Nanobody design against an HPr family phosphocarrier protein

The target is a bacterial HPr family phosphocarrier protein.

Target sequence: MKAKGQFTIKNELGLHFRAAAMVVRTLADFRAKVSISNGSTVADARSVLDLMTLAAAPGTKVTVEAEGDDAREAVEALGALIDRNFAE

Starting nanobody (VHH), numbered sequentially along the chain: QVQLVESGGGLAKPGGSLRLSCVATGTLSGLTYYGWYRQAPGKDRELVAEIDPRGKANYADSVKGRFTISRDDAKNAVYLQMSDLKSEDTAVYYCNILRLSLERGREVVDDYWGQGTRVTVSS

Structure prediction before any mutation:
């Protein structure tokens, strides 16, 4: 099963260390393979350090792609996290 | 397990200074990021300052030039020196530790929060 969503980064510091950490923690409840892209760079969403290579500033649109039995739920969870500004 | 002990909060007058301390008990391994957050009554919690494992600090615009974050890795401690305090700095201040480690080849993130220490700035 594949799922995809686009979301806009809105928090003041963008996809900085804590934001990336919250992505990784959120995905601990899921088994799907998940990536996040800024259009030119694709990062493994289970790696804080890889996510930080996106350098996603506020206003950046990112694409979340997932594959696995819980792919849709994983994309929805990350969308909700992004909409809550990574619980900042 | 890791427990955070915060201290140094209290009452200050405008223009005054306070120093907040946060010490982690237990074993703290891997890469650690420290942060200070605050929450005023009726407002969302906001970042005040953070400091990465290499000692690079970032500050919210509202405290830049007045607050300094520092870390002491030997003590598993983070500090917030607050100077030129203003009434808008009144809040409960929370210490945060994010720890990044590897477990069986995968990144694991631990997120630890203190109970908070109250800072009141009033004339």
């Amino acid at each position: 099963m594949k799922a995809k969503g686009q979301f806009t980064i809105k928090n003041e510091l963008g996809l900085h260390f804590r934001a990336a950490a919250m992505v990784v923690r959120t995905l601990a409840d899921f088994r799907a393979k998940v990536s996040i892209s800024n259009g030119s760079t694709v990062a493994d969403a289970r790696s804080v350090l890889d996510l930080m290579t996106l350098a996603a500033a506020p206003g950046t649109k990112v694409t979340v792609e997932a594959e696995g039995d819980d792919a849709r739920e994983a994309v929805e969870a990350l969308g909700a996290l992004i909409d809550r500004n990574f619980a900042e | 397990q890791v427990q955070l002990v915060e201290s140094g909060g209290g009452l200050a007058k405008p223009g005054g200074s306070l120093r907040l301390s946060c010490v982690a008990t237990g074993t703290l391994s891997g890469l650690t990021y420290y942060g200070w957050y605050r929450q005023a009554p009726g407002k969302d919690r906001e970042l005040v300052a953070e400091i990465d494992p290499r000692g690079k600090a970032n500050y919210a615009d509202s405290v830049k030039g007045r607050f300094t974050i520092s870390r002491d890795d030997a003590k598993n401690a983070v500090y917030l020196q607050m100077s030129d305090l203003k009434s808008e700095d009144t809040a409960v201040y929370y210490c945060n530790i994010l720890r990044l480690s590897l477990e069986r080849g995968r990144e694991v993130v631990d997120d630890y929060w203190g109970q908070g220490t109250r800072v009141t700035v009033s004339s």

Every structure here is a model, and every effect on binding is a computed judgement of how well a structure prediction model rated the interface, not a measurement.

Round 1. The mutation was E103R, in CDR3 of the binder. Glu103 had no steady contact with the target, so this swapped a negative charge for a positive one at the edge of the interface. With E103R introduced, the predicted affinity of the binder for the target held steady, and the starting design remained the incumbent. Arg103 made no steady contact either, which fits the flat result. The one gain was elsewhere, a hydrogen bond from the backbone of the binder's Asp61 to the target's Glu12.

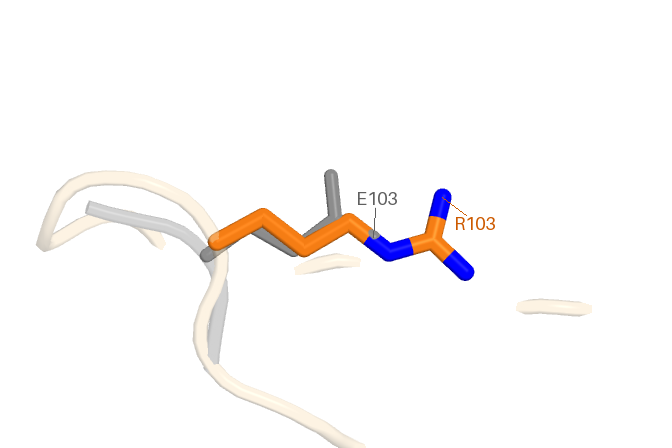
Close-up of E103R, with the old side chain in gray and the new one in orange; no target residue, which would be blue, is close enough to be drawn. These views use one predicted model apiece and draw its polar contacts as dashes; a bond that most other predictions lack is treated as absent in the text.

Round 2. The mutation was Y33S, in CDR1. Tyr33 had lain against the target's Phe17, one aromatic ring near another. The modelled interaction between the target and the Y33S variant benefited, and Y33S was carried forward as the new incumbent. Ser33 still touched Phe17 and also formed a hydrogen bond to the target's Arg18. Around it, the binder's Glu50 gained a hydrogen bond to His16, while Asp111 lost its salt bridge with Arg18. A small polar side chain probably suited this spot beside Arg18 better than a bulky ring.

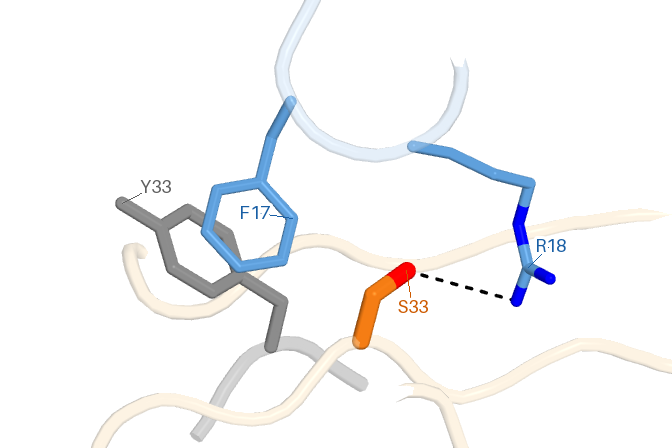
Close-up of Y33S, with the target's Phe17 and Arg18.

Round 3. The mutation was V109R, in CDR3. Val109 was packed against the target's Ala21, Val24 and Arg25, a largely greasy patch with a positive charge at its side. For the V109R variant, predicted affinity for the target relative to the incumbent fell sharply, and the mutation was dropped. The model could not place the variant with confidence, so there are no new contacts to read. The likely problem was a long, charged side chain replacing a compact greasy one, next to an arginine of the same charge.

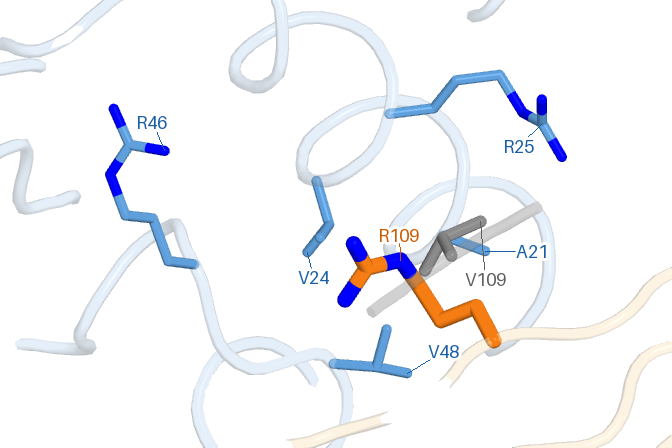
Close-up of V109R, with the target's Ala21, Val24, Arg25, Arg46 and Val48.

Round 4. The mutation was S33I, returning to the CDR1 position changed in round 2. Ser33 touched Phe17 and hydrogen-bonded to Arg18. With S33I introduced, the expected affinity of the binder for the target fell, and the incumbent stayed. Ile33 rested against both Phe17 and Arg18, but its side chain cannot form hydrogen bonds, so the link to Arg18 was gone. That loss is the likeliest reason, since contact with Phe17 was kept.

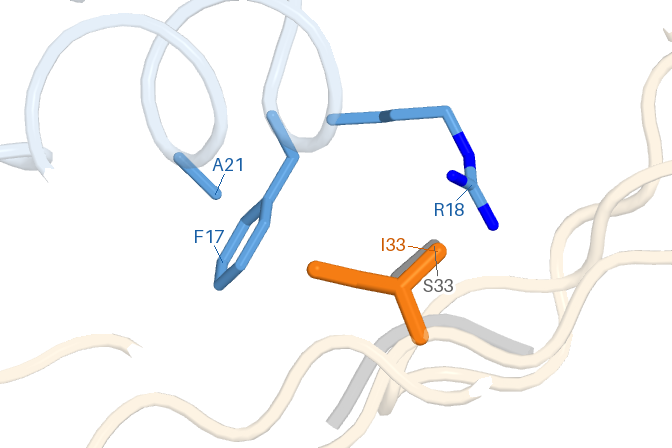
Close-up of S33I, with the target's Phe17, Arg18 and Ala21.

Round 5. The mutation was V109W, at the CDR3 position tried in round 3. Val109 still sat against Ala21, Val24 and Arg25. The predicted interaction between the target and the V109W variant suffered, though less than with arginine, and the mutation was not kept. Trp109 touched Ala21, Met22 and Arg25, and its side chain hydrogen-bonded to the backbone of Ala21. In exchange, contact with Val24 was lost, as was the hydrogen bond from the binder's Glu107 to Ser47. The ring was probably too large for a place that valine filled neatly.

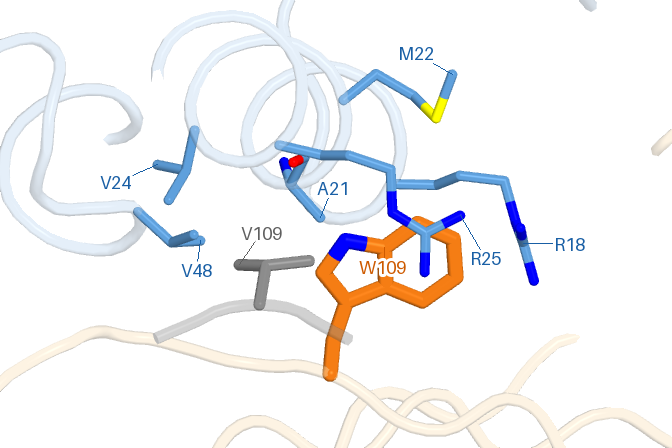
Close-up of V109W, with the target's Arg18, Ala21, Met22, Val24, Arg25 and Val48.

Round 6. The mutation was Y34D, in CDR1. Tyr34 met the target only through its backbone, which hydrogen-bonded to Arg18. For the Y34D variant, modelled affinity for the target relative to the incumbent stayed level, so the incumbent was unchanged. Asp34 had no steady contact, but the binder's Tyr37 now lay against Arg18, and the backbone of Val109 hydrogen-bonded to Arg25. These gains may have offset the lost bond.

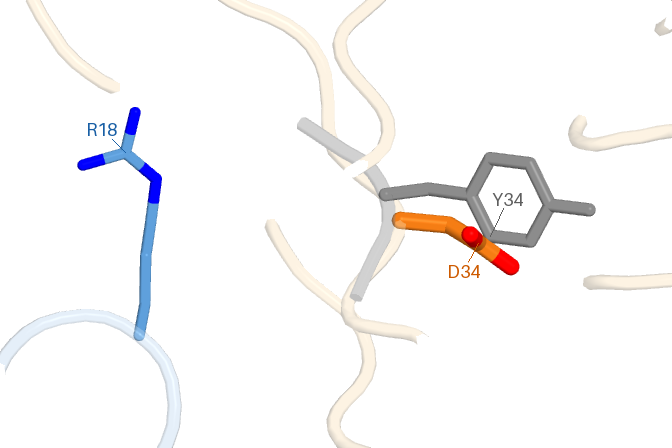
Close-up of Y34D, with the target's Arg18.

Round 7. The mutation was G35K, also in CDR1. Gly35 had only a marginal contact with Arg18. With G35K introduced, the computed affinity of the binder for the target dropped steeply, and the mutation was discarded. No trustworthy placement came out of the model. Lysine put both bulk and a positive charge where there had been no side chain, close to a positively charged target residue, and either could have done the harm.

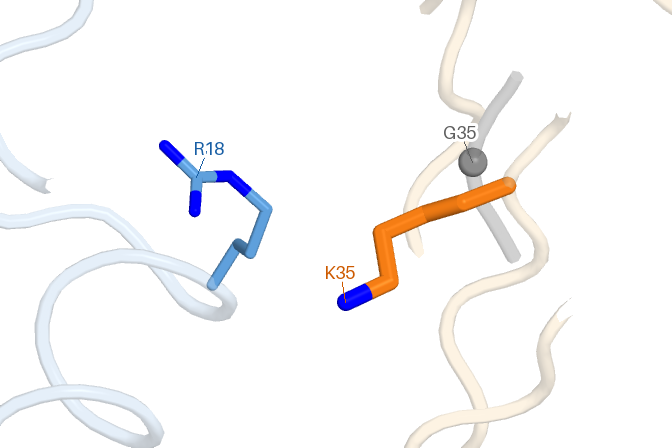
Close-up of G35K, with the target's Arg18.

Round 8. The mutation was R54G, in CDR2. Arg54 had no steady contact with the target. The predicted interaction between the target and the R54G variant benefited, and R54G joined Y33S in the new incumbent. Gly54 touched nothing either, so any effect was indirect. The visible change was at Ser33, which now also packed against Arg18 and hydrogen-bonded to it through its backbone. The contacts do not show how the glycine brought this about.

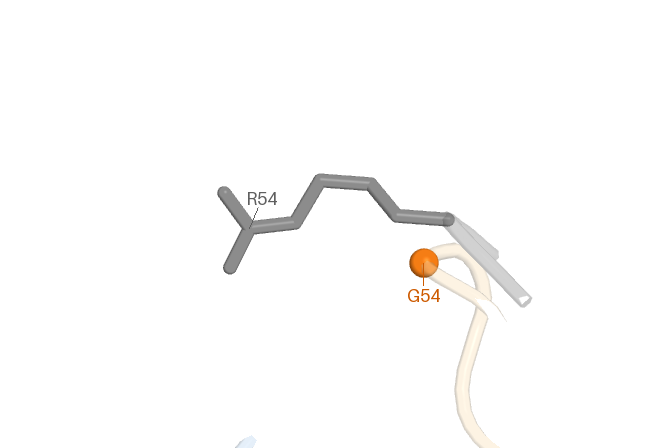
Close-up of R54G; no target residue is close enough to be drawn.

Round 9. Two mutations came together, S33Y/E107Q. Ser33, in CDR1, touched Phe17 and Arg18 and hydrogen-bonded to Arg18 through both side chain and backbone. Glu107, in CDR3, lay against Ser47, hydrogen-bonded to it, and reached the backbone of Val48. For the S33Y/E107Q variant, expected affinity for the target relative to the incumbent fell a long way, and neither mutation was kept. The binder shifted in its pose. Tyr33 touched only Phe17, and Gln107 kept its bond to the Val48 backbone but lost the one to Ser47. Asp111 gained salt bridges with Arg18 and Arg25, evidently not enough to compensate. The pair alone cannot show which mutation did the damage.

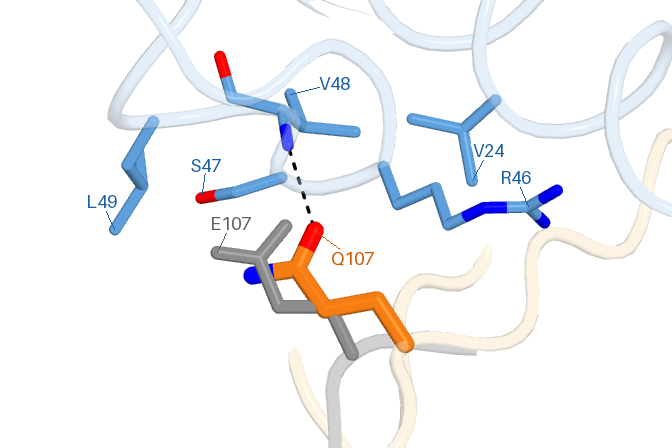
Close-up of E107Q, with the target's Val24, Arg46, Ser47, Val48 and Leu49.

Round 10. The mutation was L28I, near CDR1's start. Leu28 had no steady contact with the target. With L28I introduced, the modelled affinity of the binder for the target held steady, and the incumbent stayed. Ile28 made no contact either, and only a touch between the binder's Leu98 and Met22 was lost. Exchanging two greasy side chains of similar size away from the target would be expected to matter little.

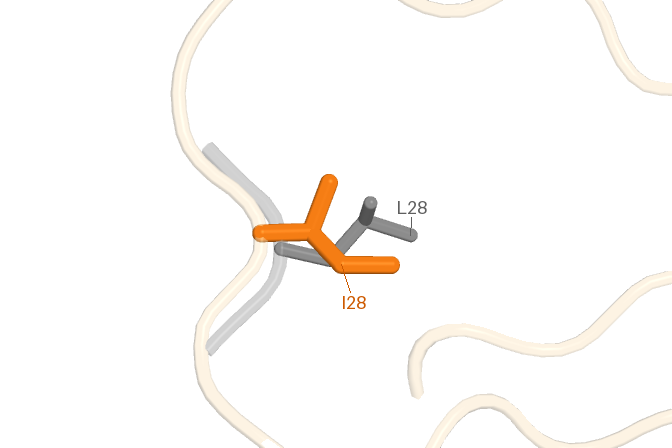
Close-up of L28I; no target residue is close enough to be drawn.

Round 11. The mutation was S33Y alone, half of the pair from round 9. Ser33 had the same contacts with Phe17 and Arg18 as before. The computed interaction between the target and the S33Y variant suffered badly, and serine was retained. The pose shifted again, Tyr33 touched only Phe17, and Glu50 lost its hydrogen bond to His16. Losing the Arg18 bonds is a likely cause. S33Y was therefore enough for a large loss by itself, leaving the effect of E107Q unknown.

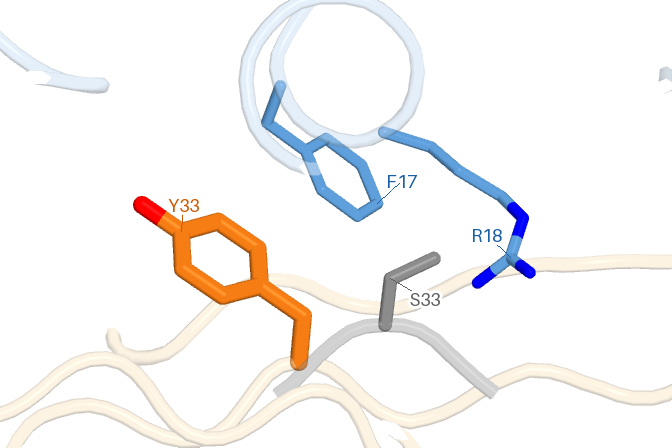
Close-up of S33Y, with the target's Phe17 and Arg18.

Round 12. Two CDR3 mutations came together, N96L/L98P. Asn96 hydrogen-bonded to Arg18, and Leu98 packed against Arg18, Ala21 and Met22. For the N96L/L98P variant, predicted affinity for the target relative to the incumbent fell heavily, and both were dropped. In a shifted pose, Leu96 touched Arg18 without a hydrogen bond, Pro98 met Phe17 and Arg18, and Ser33 lost its hydrogen bonds to Arg18. Weaker polar contact with Arg18 may explain the loss, but the two mutations cannot be separated.

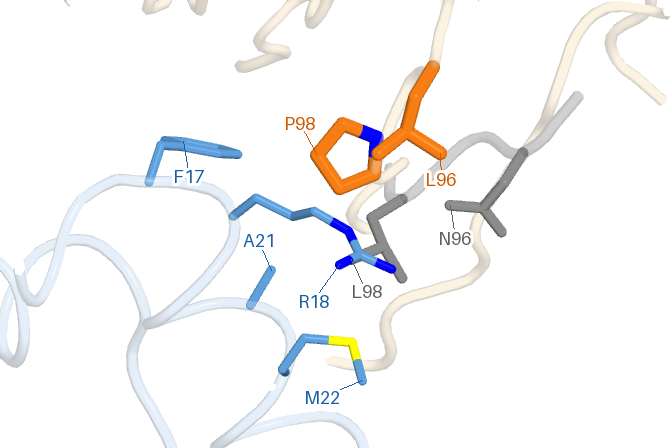
Close-up of N96L/L98P, with the target's Phe17, Arg18, Ala21 and Met22.

Round 13. The mutation was S33W, in CDR1. Ser33 again started from its contacts with Phe17 and Arg18. With S33W introduced, the expected affinity of the binder for the target fell far, and the incumbent stood. Trp33 kept Phe17 but not Arg18, the pose shifted, and hydrogen bonds from Tyr37 to Arg18 and from Glu50 to His16 disappeared. As with tyrosine, a large ring probably cost more in polar contacts than it gained against Phe17.

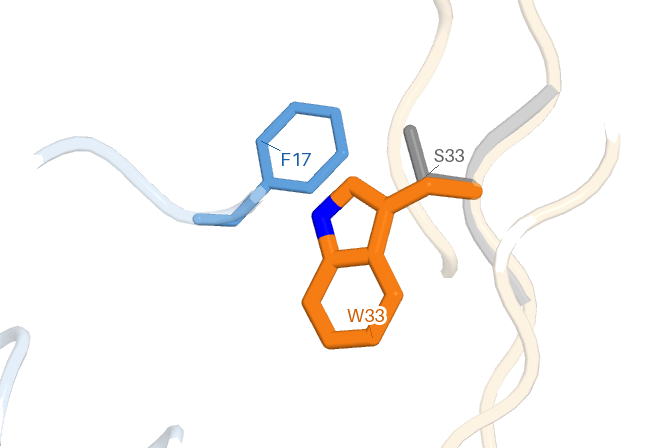
Close-up of S33W, with the old binder laid onto the new pose and the target's Phe17.

Round 14. The mutation was L100A, in CDR3. Leu100 packed against Phe17, Val48 and Leu49. The modelled interaction between the target and the L100A variant suffered severely, and leucine was kept. Ala100 reached only Phe17, and Glu107 lost its hydrogen bond to Ser47. The shorter side chain probably left too little greasy contact with Val48 and Leu49.

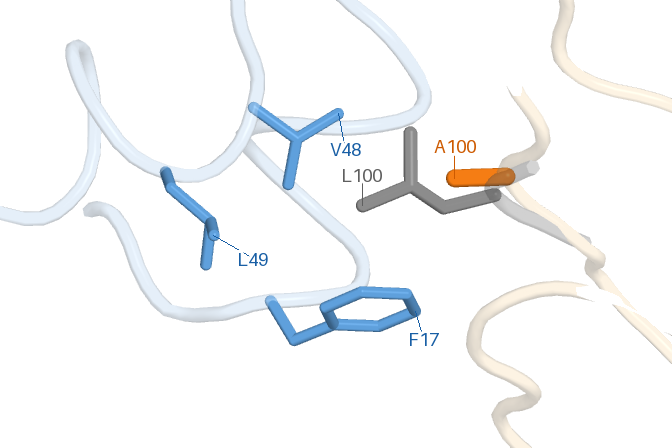
Close-up of L100A, with the target's Phe17, Val48 and Leu49.

Round 15. The mutation was D52N, in CDR2, which removed a negative charge. Asp52 only grazed Phe17. For the D52N variant, computed affinity for the target relative to the incumbent fell, and the mutation was rejected. Asn52 had no steady contact, and Ser33 lost both its backbone hydrogen bond to Arg18 and its packing there. The effect may have been indirect, because Asp52 itself touched so little.

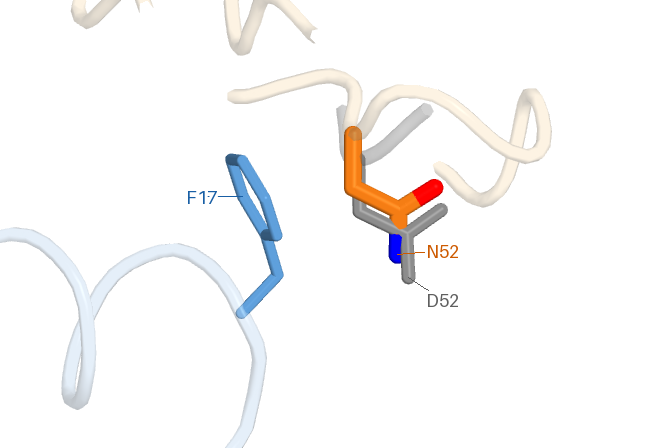
Close-up of D52N, with the target's Phe17.

Round 16. The mutation was L31I, in CDR1. Leu31 lay against Phe17. With L31I introduced, the predicted affinity of the binder for the target held steady, and the incumbent did not change. Ile31 made the same contact, as might be expected from a greasy side chain of equal size.

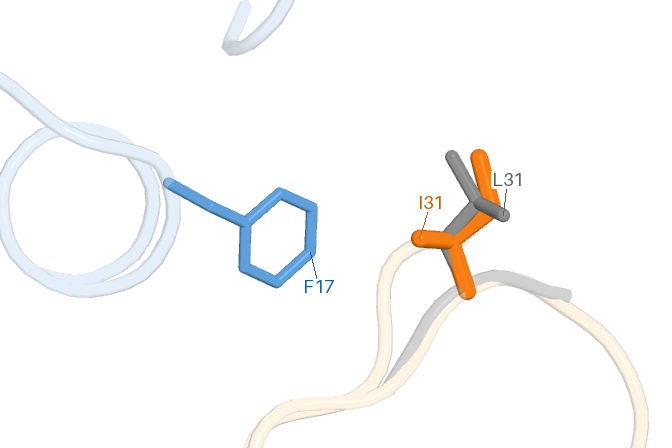
Close-up of L31I, with the target's Phe17.

Round 17. Two mutations came together, Y34M in CDR1 and D111Q in CDR3. Tyr34 only brushed Arg18, while Asp111 packed against Arg25. The expected interaction between the target and the Y34M/D111Q variant benefited, and both mutations entered the new incumbent. Met34 and Gln111 kept the old contacts, the backbone of Val109 gained a hydrogen bond to Arg25, and Leu98 lost its touch on Ala21. Giving up a negative charge beside an arginine would not obviously help, so the contacts leave the gain largely unexplained, and the credit cannot be divided.

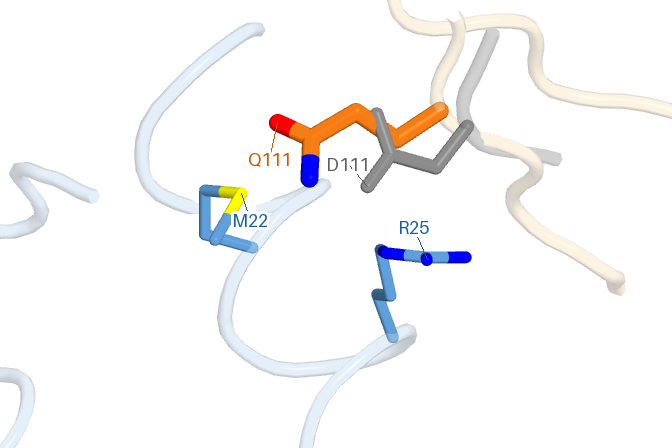
Close-up of D111Q, with the target's Met22 and Arg25.

Round 18. The mutation was L31M, in CDR1. Leu31 still rested on Phe17. For the L31M variant, modelled affinity for the target relative to the incumbent stayed level, and leucine remained. Met31 kept Phe17 and added contact with Leu49, but this extra greasy contact brought no predicted gain.

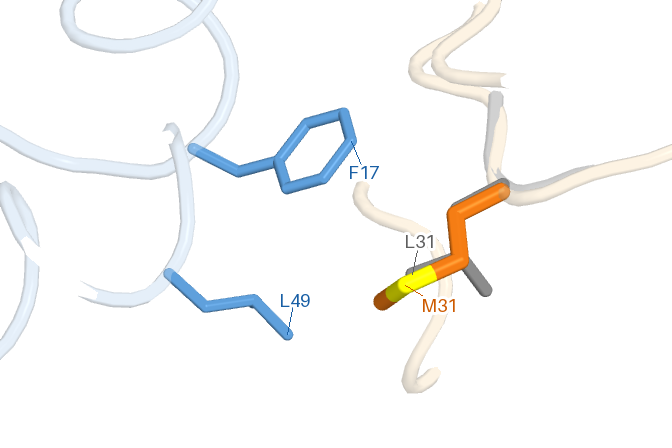
Close-up of L31M, with the target's Phe17 and Leu49.

Round 19. The mutation was L102Y, in CDR3. Leu102 had no steady contact with the target. With L102Y introduced, the computed affinity of the binder for the target held steady, and the incumbent was kept. Tyr102 just reached Leu49, probably too slight a contact to matter.

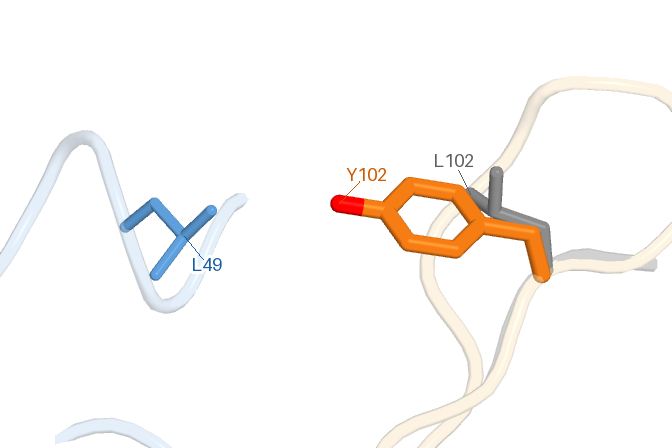
Close-up of L102Y, with the target's Leu49.

The overall best was the incumbent set in round 17, carrying Y33S, R54G, Y34M and D111Q. Its predicted affinity was far above that of the starting design.

Final sequence: QVQLVESGGGLAKPGGSLRLSCVATGTLSGLTSMGWYRQAPGKDRELVAEIDPGGKANYADSVKGRFTISRDDAKNAVYLQMSDLKSEDTAVYYCNILRLSLERGREVVDQYWGQGTRVTVSS

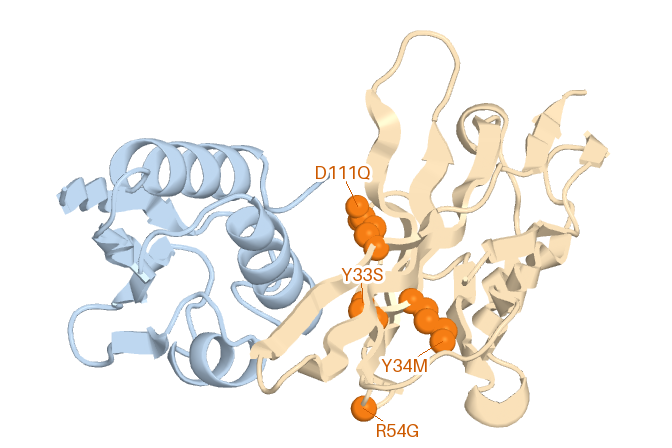
The whole final complex, with the target in pale blue, the binder in pale orange, and the side chains that differ from the start as orange spheres.

What this target wants from a binder

The predictions favor a small polar residue at binder position 33, where serine can hydrogen-bond to Arg18 while touching Phe17; isoleucine, tyrosine and tryptophan all lost ground against it. They favor a compact greasy residue at 109, against Ala21, Val24 and Arg25, where tryptophan did worse and arginine much worse. At 100 they favor leucine over alanine, to cover Val48 and Leu49. Position 31 needs a greasy side chain on Phe17, but leucine, isoleucine and methionine scored alike.

Other advice is less certain. Asn96 and Leu98 appear worth keeping, though they were only changed together. Glu107 bonds to Ser47 and the Val48 backbone in the model, but its replacement was never tested alone. Asp52 seems worth keeping despite its slight contact, and glycine at 54 was preferred to arginine for reasons the contacts do not show. The gain from Met34 and Gln111 belongs to the pair.

The predictions warn against adding positive charge or bulk close to Arg18 and Arg25, as at positions 35 and 109, and against trading hydrogen bonds to Arg18 for more greasy surface. Changes at positions without steady contact, such as 28, 102 and 103, mostly made little difference, although R54G shows that such positions can still matter.